Q: What chemical problem does this site pose?

A: The target, an HTH marR-type domain-containing protein, presents a largely helical surface where methionine, leucine and isoleucine lie among lysines and glutamates. A binder has to cover the greasy side chains while leaving their charged neighbours with water or a polar partner. Every structure and binding effect described here is computed, not measured.

Q: Here are the sequences, each numbered sequentially, without an antibody numbering scheme.

Target: MTRKSITSLMEDIKKLLEKHKELTIRQTALKTKSQWRTIEKALKTMKNLNVVKERKSNETERIERLFSLK

Starting nanobody: QVQLVESGGGLVQPGGSLRLSCAASGITGPVLITGWYRQAPGKQRELVARSFLGTLKNYADSVKGRFTISRDNDKSTVYLQMNSLKPEDTAVYYCNIVTIDLRTGIVRSSWGQGTQVTVSS

Here is the predicted structure of the unmutated complex.
């Protein structure tokens, strides 16, 4: 719980997306040890700023929300 | 209130260089994005360069390899180094800073007044 600022989290998310190319909210939450809602909020902000893009995939049984750097 | 003041514009010959500066004051939260845009007469404002959290940088195709966005360590001044200038680079250049209020999550975009760059023989 030592890194709670949204900007520090956005930096971590950026680094993860550089490494893994594309991640779901769940995958990102697991890798950052953060709550799903916290990650969704950060990714929504980054998407609204055109830093990330979201695509929806139905390659599985459910629609997945996948995020990547623009 | 955030205030952005651009400087460093002017008249330069093709092939020349200019360094634009954007001095920021009144910033009350973390800076997410710093950017430079330009608008030539009769054209829409277009992105030239931007930086997310200081490291993820994007450039317009027309300026890649010639322009570099950067900022001071104290993060109060944003720069655009413009090399190998062409007449097509003639425009008013605007500084943009995007901040977030950590308490509310509100994102705010602020703009400077612009500085003229003219590339002509």

How do they meet?

A: In the binder's CDR1, Pro30 rests on target Thr7, Leu32 on Met10 and Leu49, and Ile33 on Leu49. In CDR2, Arg50 hydrogen-bonds to the target backbone at Leu49 and Asn50, Phe52 lies against Met10, Lys14, Met46 and Val51, Leu53 meets Met10 and Glu11, and Thr55 hydrogen-bonds to Lys14. In CDR3, Ile100 touches target Ile6. Each design mutates the parent sequence, meaning the best binder so far.

Q: What does histidine in place of Gly105 do?

A: It is predicted to strengthen binding. This CDR3 glycine has no lasting contact with the target, whereas histidine reaches target Ile6 and Lys41 and hydrogen-bonds to the lysine. A ring offering both a flat face and polar nitrogens plausibly suits that mixed patch. Although binder Leu32 loses touch with target Leu49, this design becomes the parent sequence.

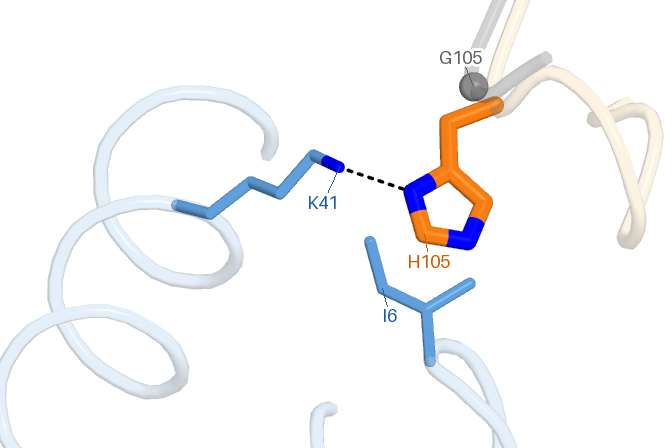
Histidine in place of Gly105 near target Ile6 and Lys41, with the old residue gray, the new one orange and the target's residues blue. In every panel, a dashed line is a polar contact in that particular model; the discussion ignores those that don't recur across predictions.

Q: And isoleucine in place of Lys57, with aspartate in place of Leu102?

A: Predicted binding is about the same, so the parent sequence stays. Position 57, in CDR2, engages the target with neither side chain. In CDR3, Leu102 rests against target Thr7, while aspartate only grazes Ser5, Ile6 and Thr7.

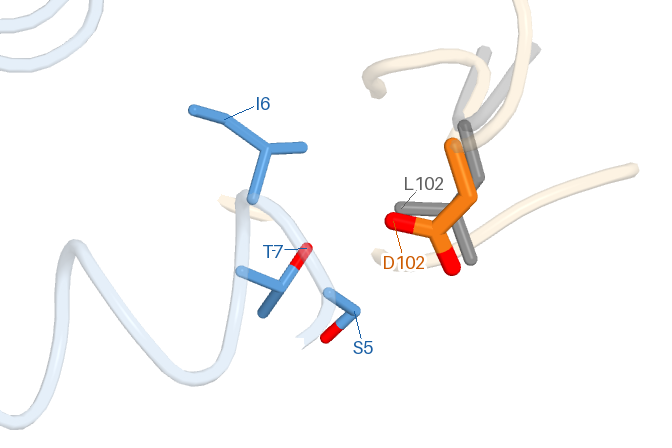
Aspartate in place of Leu102, with target Ser5, Ile6 and Thr7.

Q: How about isoleucine in place of Phe52 and serine in place of His105?

A: The design underperforms badly in silico, and its placement on the target is uncertain. The mutations remove both the phenyl ring lying against target Met10, Lys14, Met46 and Val51 and the histidine that reaches Ile6 and Lys41. This design alone cannot divide the blame.

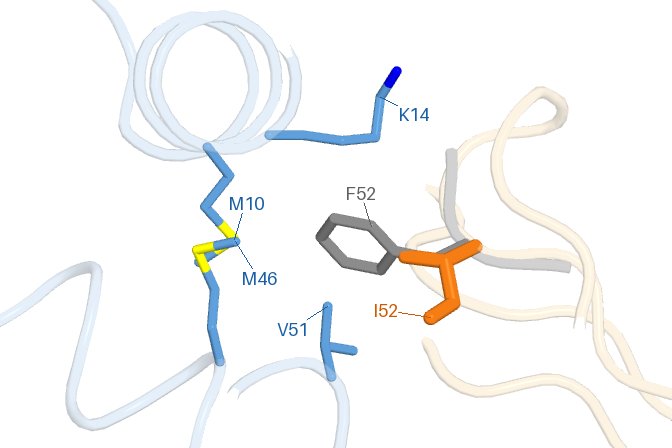
Isoleucine in place of Phe52, laid onto the parent's pose, with target Met10, Lys14, Met46 and Val51.

Q: What happens with leucine in place of Phe52?

A: That is predicted to weaken binding severely, and no reliable complex emerges. Leucine is hydrophobic too, but smaller and not flat. The inference is that the patch around target Met10, Met46 and Val51 needs the ring's size and shape as well as its greasiness.

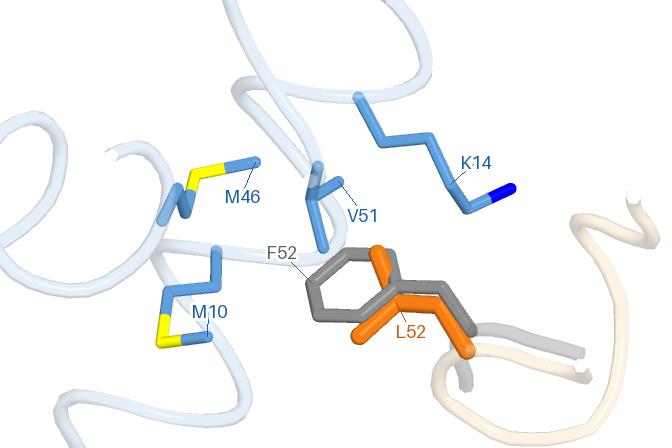
Leucine in place of Phe52, with target Met10, Lys14, Met46 and Val51.

Q: And glycine in place of Arg50?

A: It underperforms in silico. Arginine's long side chain can donate hydrogen bonds to backbone carbonyls, and here it holds the target backbone at Leu49 and Asn50, where a helix gives way to a loop. Glycine keeps no hold on the target, which probably explains the decline.

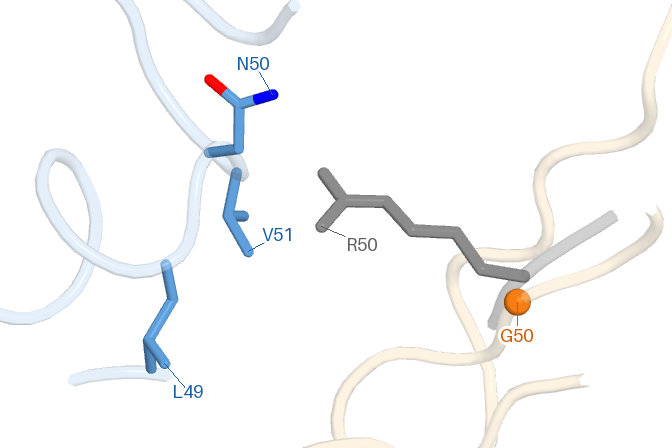
Glycine in place of Arg50, with target Leu49, Asn50 and Val51.

Q: What about serine in place of Arg50, together with tyrosine in place of Phe52?

A: Binding is predicted to weaken sharply, with no dependable pose. Serine is probably too short for arginine's bonds to the target backbone, and tyrosine brings a hydroxyl to the mostly nonpolar patch around target Met46. Either or both could be responsible.

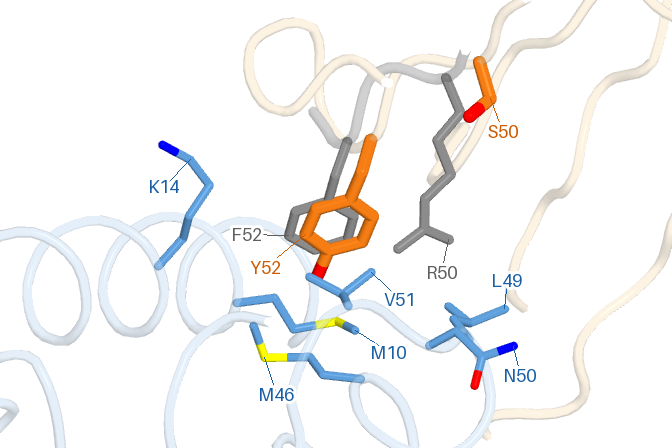
Serine in place of Arg50 and tyrosine in place of Phe52, with target Met10, Lys14, Met46, Leu49, Asn50 and Val51.

Q: How does histidine in place of Gly29 fare, with aspartate in place of Leu102?

A: This design outperforms in silico and becomes the parent sequence. Position 29, in CDR1, stays clear of the target before and after. Where leucine simply leans on target Thr7, Asp102 sits against Ser5 and hydrogen-bonds to both the backbone and side chain of Thr7. Binder Leu53 also gains contact with target Lys14.

A carboxylate suits the start of a helix, where backbone NH groups lack partners. Yet the same aspartate brings no gain alongside Ile57. His29 might help indirectly, but neither mutation can be credited alone.

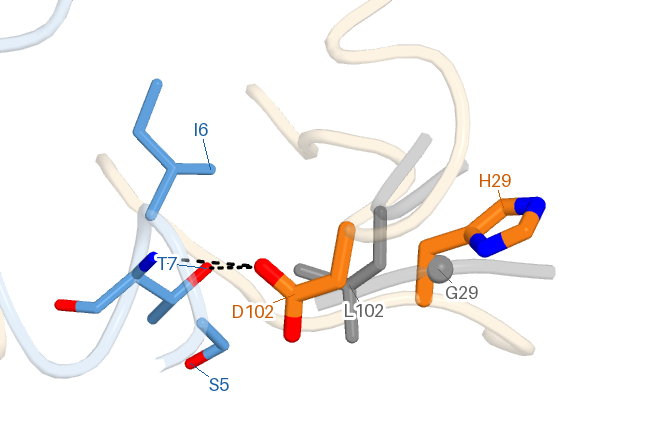
Histidine in place of Gly29 and aspartate in place of Leu102, with target Ser5, Ile6 and Thr7.

Q: And histidine in place of Phe52, with leucine in place of Ile100?

A: The pair underperforms heavily in silico, leaving the binding arrangement unresolved. Histidine offers a smaller, more polar ring to the patch that phenylalanine covers. Leucine shifts the branching of a CDR3 side chain that touches target Ile6 and Met10 in the parent. Their effects cannot be separated.

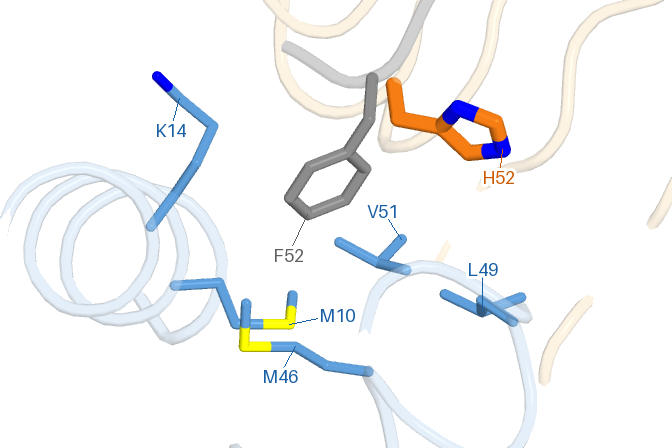
Histidine in place of Phe52, with target Met10, Lys14, Met46, Leu49 and Val51.

Q: What does tyrosine in place of Leu32 do?

A: It is predicted to weaken binding greatly, and the nanobody finds no convincing position. Leu32 nestles against target Met10. A larger, rigid ring with a polar tip may not fit a space that suits a compact nonpolar side chain.

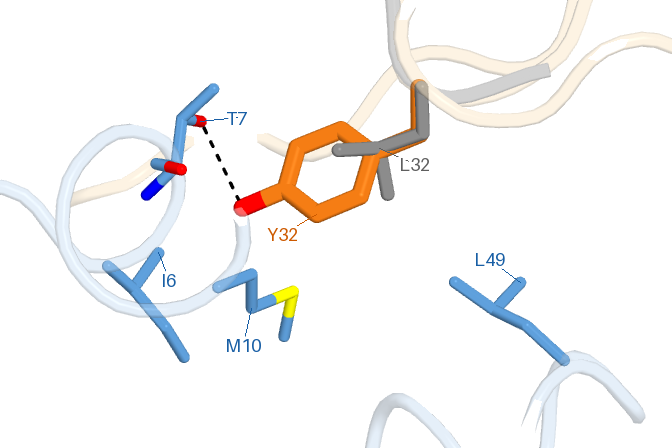
Tyrosine in place of Leu32, with target Ile6, Thr7, Met10 and Leu49.

Q: How about tryptophan in place of Ile33 and glutamate in place of Leu56?

A: In silico, the design underperforms by a wide margin. Tryptophan keeps isoleucine's contact with target Leu49, while position 56, in CDR2, trades target Leu69 for Lys14. Binder Leu53 and Thr55 both lose Lys14, and Arg50 loses its bond to the target's Asn50 backbone. New contacts, from Leu53 to target Thr7 and from Asp102 to the Ile6 backbone, do not compensate. Added bulk or added charge may be displacing CDR2.

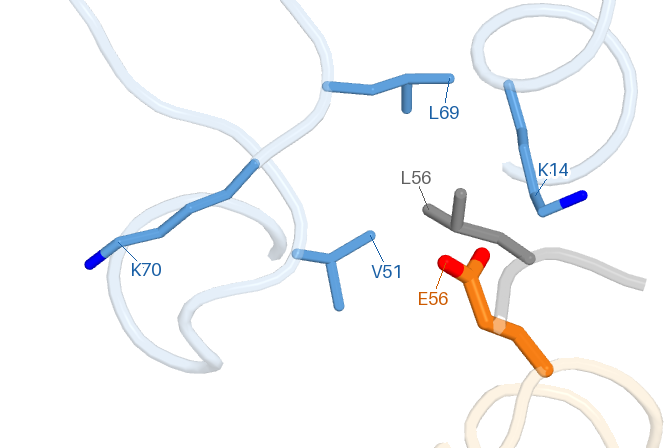
Glutamate in place of Leu56, with target Lys14, Val51, Leu69 and Lys70.

Q: And proline in place of Arg50, with aspartate in place of Leu56?

A: These mutations are predicted to weaken binding. Neither new residue engages the target, so the backbone bonds to its Leu49 and Asn50 disappear, as does the nonpolar contact with Leu69. Binder Phe52 also loses target Met10, and His105 no longer lies against Lys41. The result echoes glycine at position 50, though the aspartate may contribute.

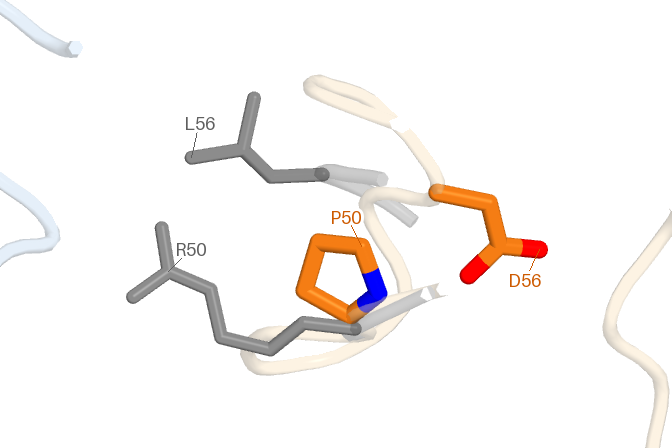
Proline in place of Arg50 and aspartate in place of Leu56, with the old binder laid onto the new pose and no target residue near enough to draw.

Q: What happens with proline in place of Leu53?

A: It underperforms severely in silico. Leucine spans target Met10, Glu11 and Lys14, while proline merely brushes Lys14. Binder Thr55 loses its bond to Lys14, Leu56 moves from target Leu69 to Lys14, and Asp102 releases the Thr7 backbone. Proline probably costs both surface coverage and the shape of the loop.

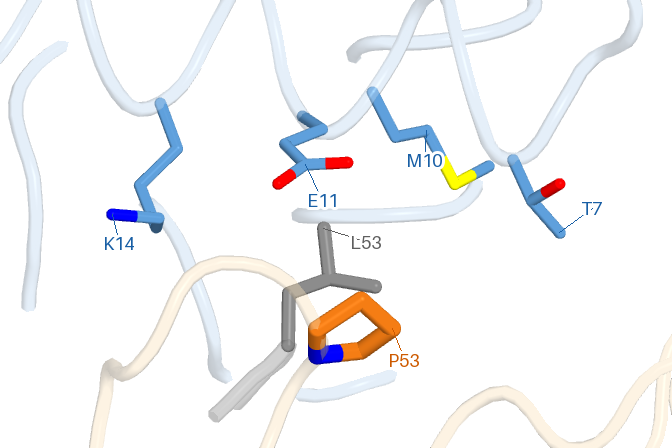
Proline in place of Leu53, with target Thr7, Met10, Glu11 and Lys14.

Q: What about tyrosine in place of Phe52, with valine in place of Thr55?

A: Binding is predicted to weaken drastically, and no trustworthy pose results. Valine resembles threonine in shape but cannot make its hydrogen bond to target Lys14. Both designs containing Tyr52 fare very poorly, which casts suspicion on its hydroxyl, but each carries another mutation.

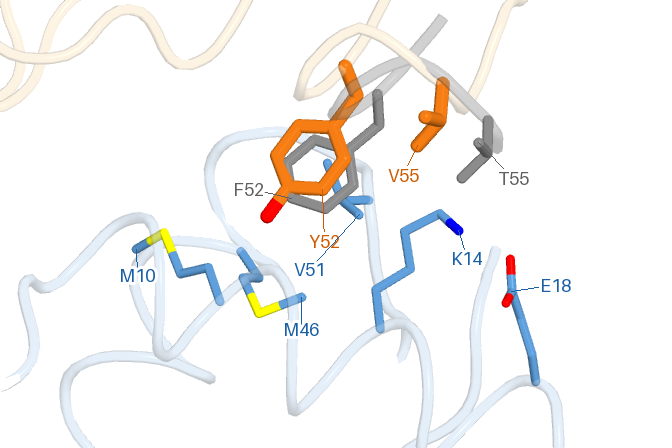
Tyrosine in place of Phe52 and valine in place of Thr55, with target Met10, Lys14, Glu18, Met46 and Val51.

Q: And glutamate in place of Thr55, with leucine in place of His105?

A: The combination underperforms in silico. Glutamate replaces threonine's hydrogen bond with a salt bridge to target Lys14, but also sits near the like-charged Glu11. Leucine still touches target Ile6 and Lys41, without histidine's hydrogen bond. Binder Leu53 loses Lys14, and Asp102 gains contact with Ile6 but loses its bonds to Thr7. Repulsion and lost hydrogen bonds may together outweigh the salt bridge.

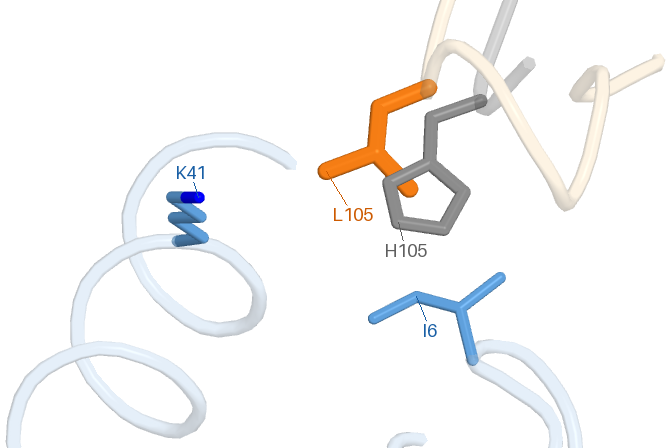
Leucine in place of His105, with target Ile6 and Lys41.

Q: How does lysine in place of Leu32 fare?

A: A large weakening of binding is predicted. Lysine leaves target Met10 and turns to Thr7, forming a hydrogen bond. Binder Ile33 gains target Val51, but Pro30 loses Thr7, Ile100 loses Ile6, and His105 no longer rests against Lys41. Together with the tyrosine result, this suggests that position 32 needs a modestly sized nonpolar residue.

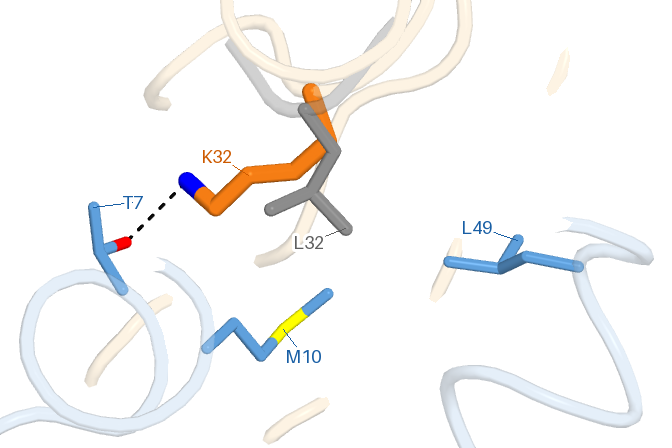
Lysine in place of Leu32, with target Thr7, Met10 and Leu49.

Q: And isoleucine in place of Phe52, by itself?

A: It underperforms markedly in silico. Isoleucine retains only target Val51, giving up Met10, Lys14 and Met46, while binder Asp102 loses Ser5 and the Thr7 backbone. This mutation is thus sufficient for a large decline without Ser105. Like leucine, it seems unable to cover what the ring covers.

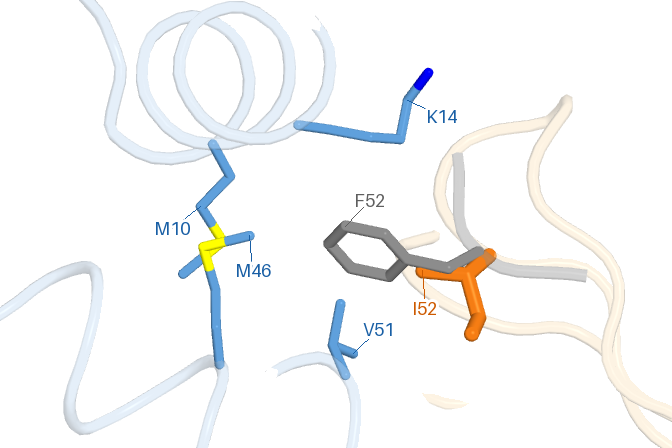
Isoleucine in place of Phe52, with target Met10, Lys14, Met46 and Val51.

Q: Which design is best overall?

A: The one carrying His29, Asp102 and His105. It far outperforms the starting nanobody in silico, and its modelled interface is confident.

Final nanobody: QVQLVESGGGLVQPGGSLRLSCAASGITHPVLITGWYRQAPGKQRELVARSFLGTLKNYADSVKGRFTISRDNDKSTVYLQMNSLKPEDTAVYYCNIVTIDDRTHIVRSSWGQGTQVTVSS

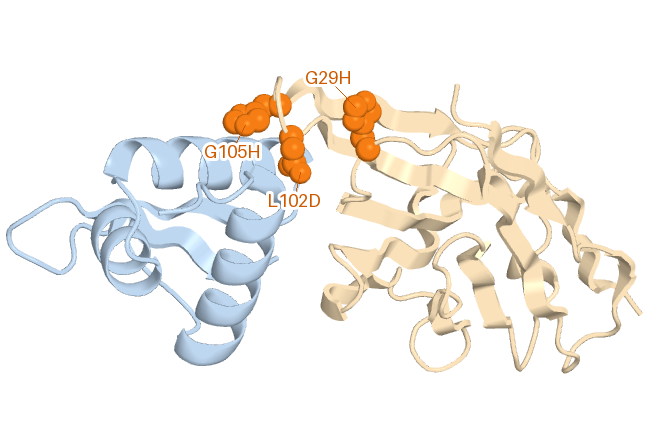
The whole final complex, with the target pale blue, the binder pale orange and side chains that differ from the start as orange spheres.

Q: What does this target want from a binder?

A: The predictions favor a nonpolar core: phenylalanine at binder position 52 over target Met10, Met46 and Val51, flanked by leucines at 32 and 53. Around it they favor polar partners, namely Arg50 for the target backbone at Leu49 and Asn50, and His105 for Lys41. Asp102 at the start of the target helix is favored in company with His29. Ile33, Thr55, Leu56 and Ile100 are reasonable to keep, though the evidence comes only from paired mutations.

The predictions argue against aliphatic replacements at 52, tyrosine or lysine at 32, proline at 53 and removing the arginine side chain at 50. More tentatively, they disfavor polar rings at 52 and acidic residues at 55 or 56, where a charge can bring repulsion from target Glu11 or cost the contact with Leu69.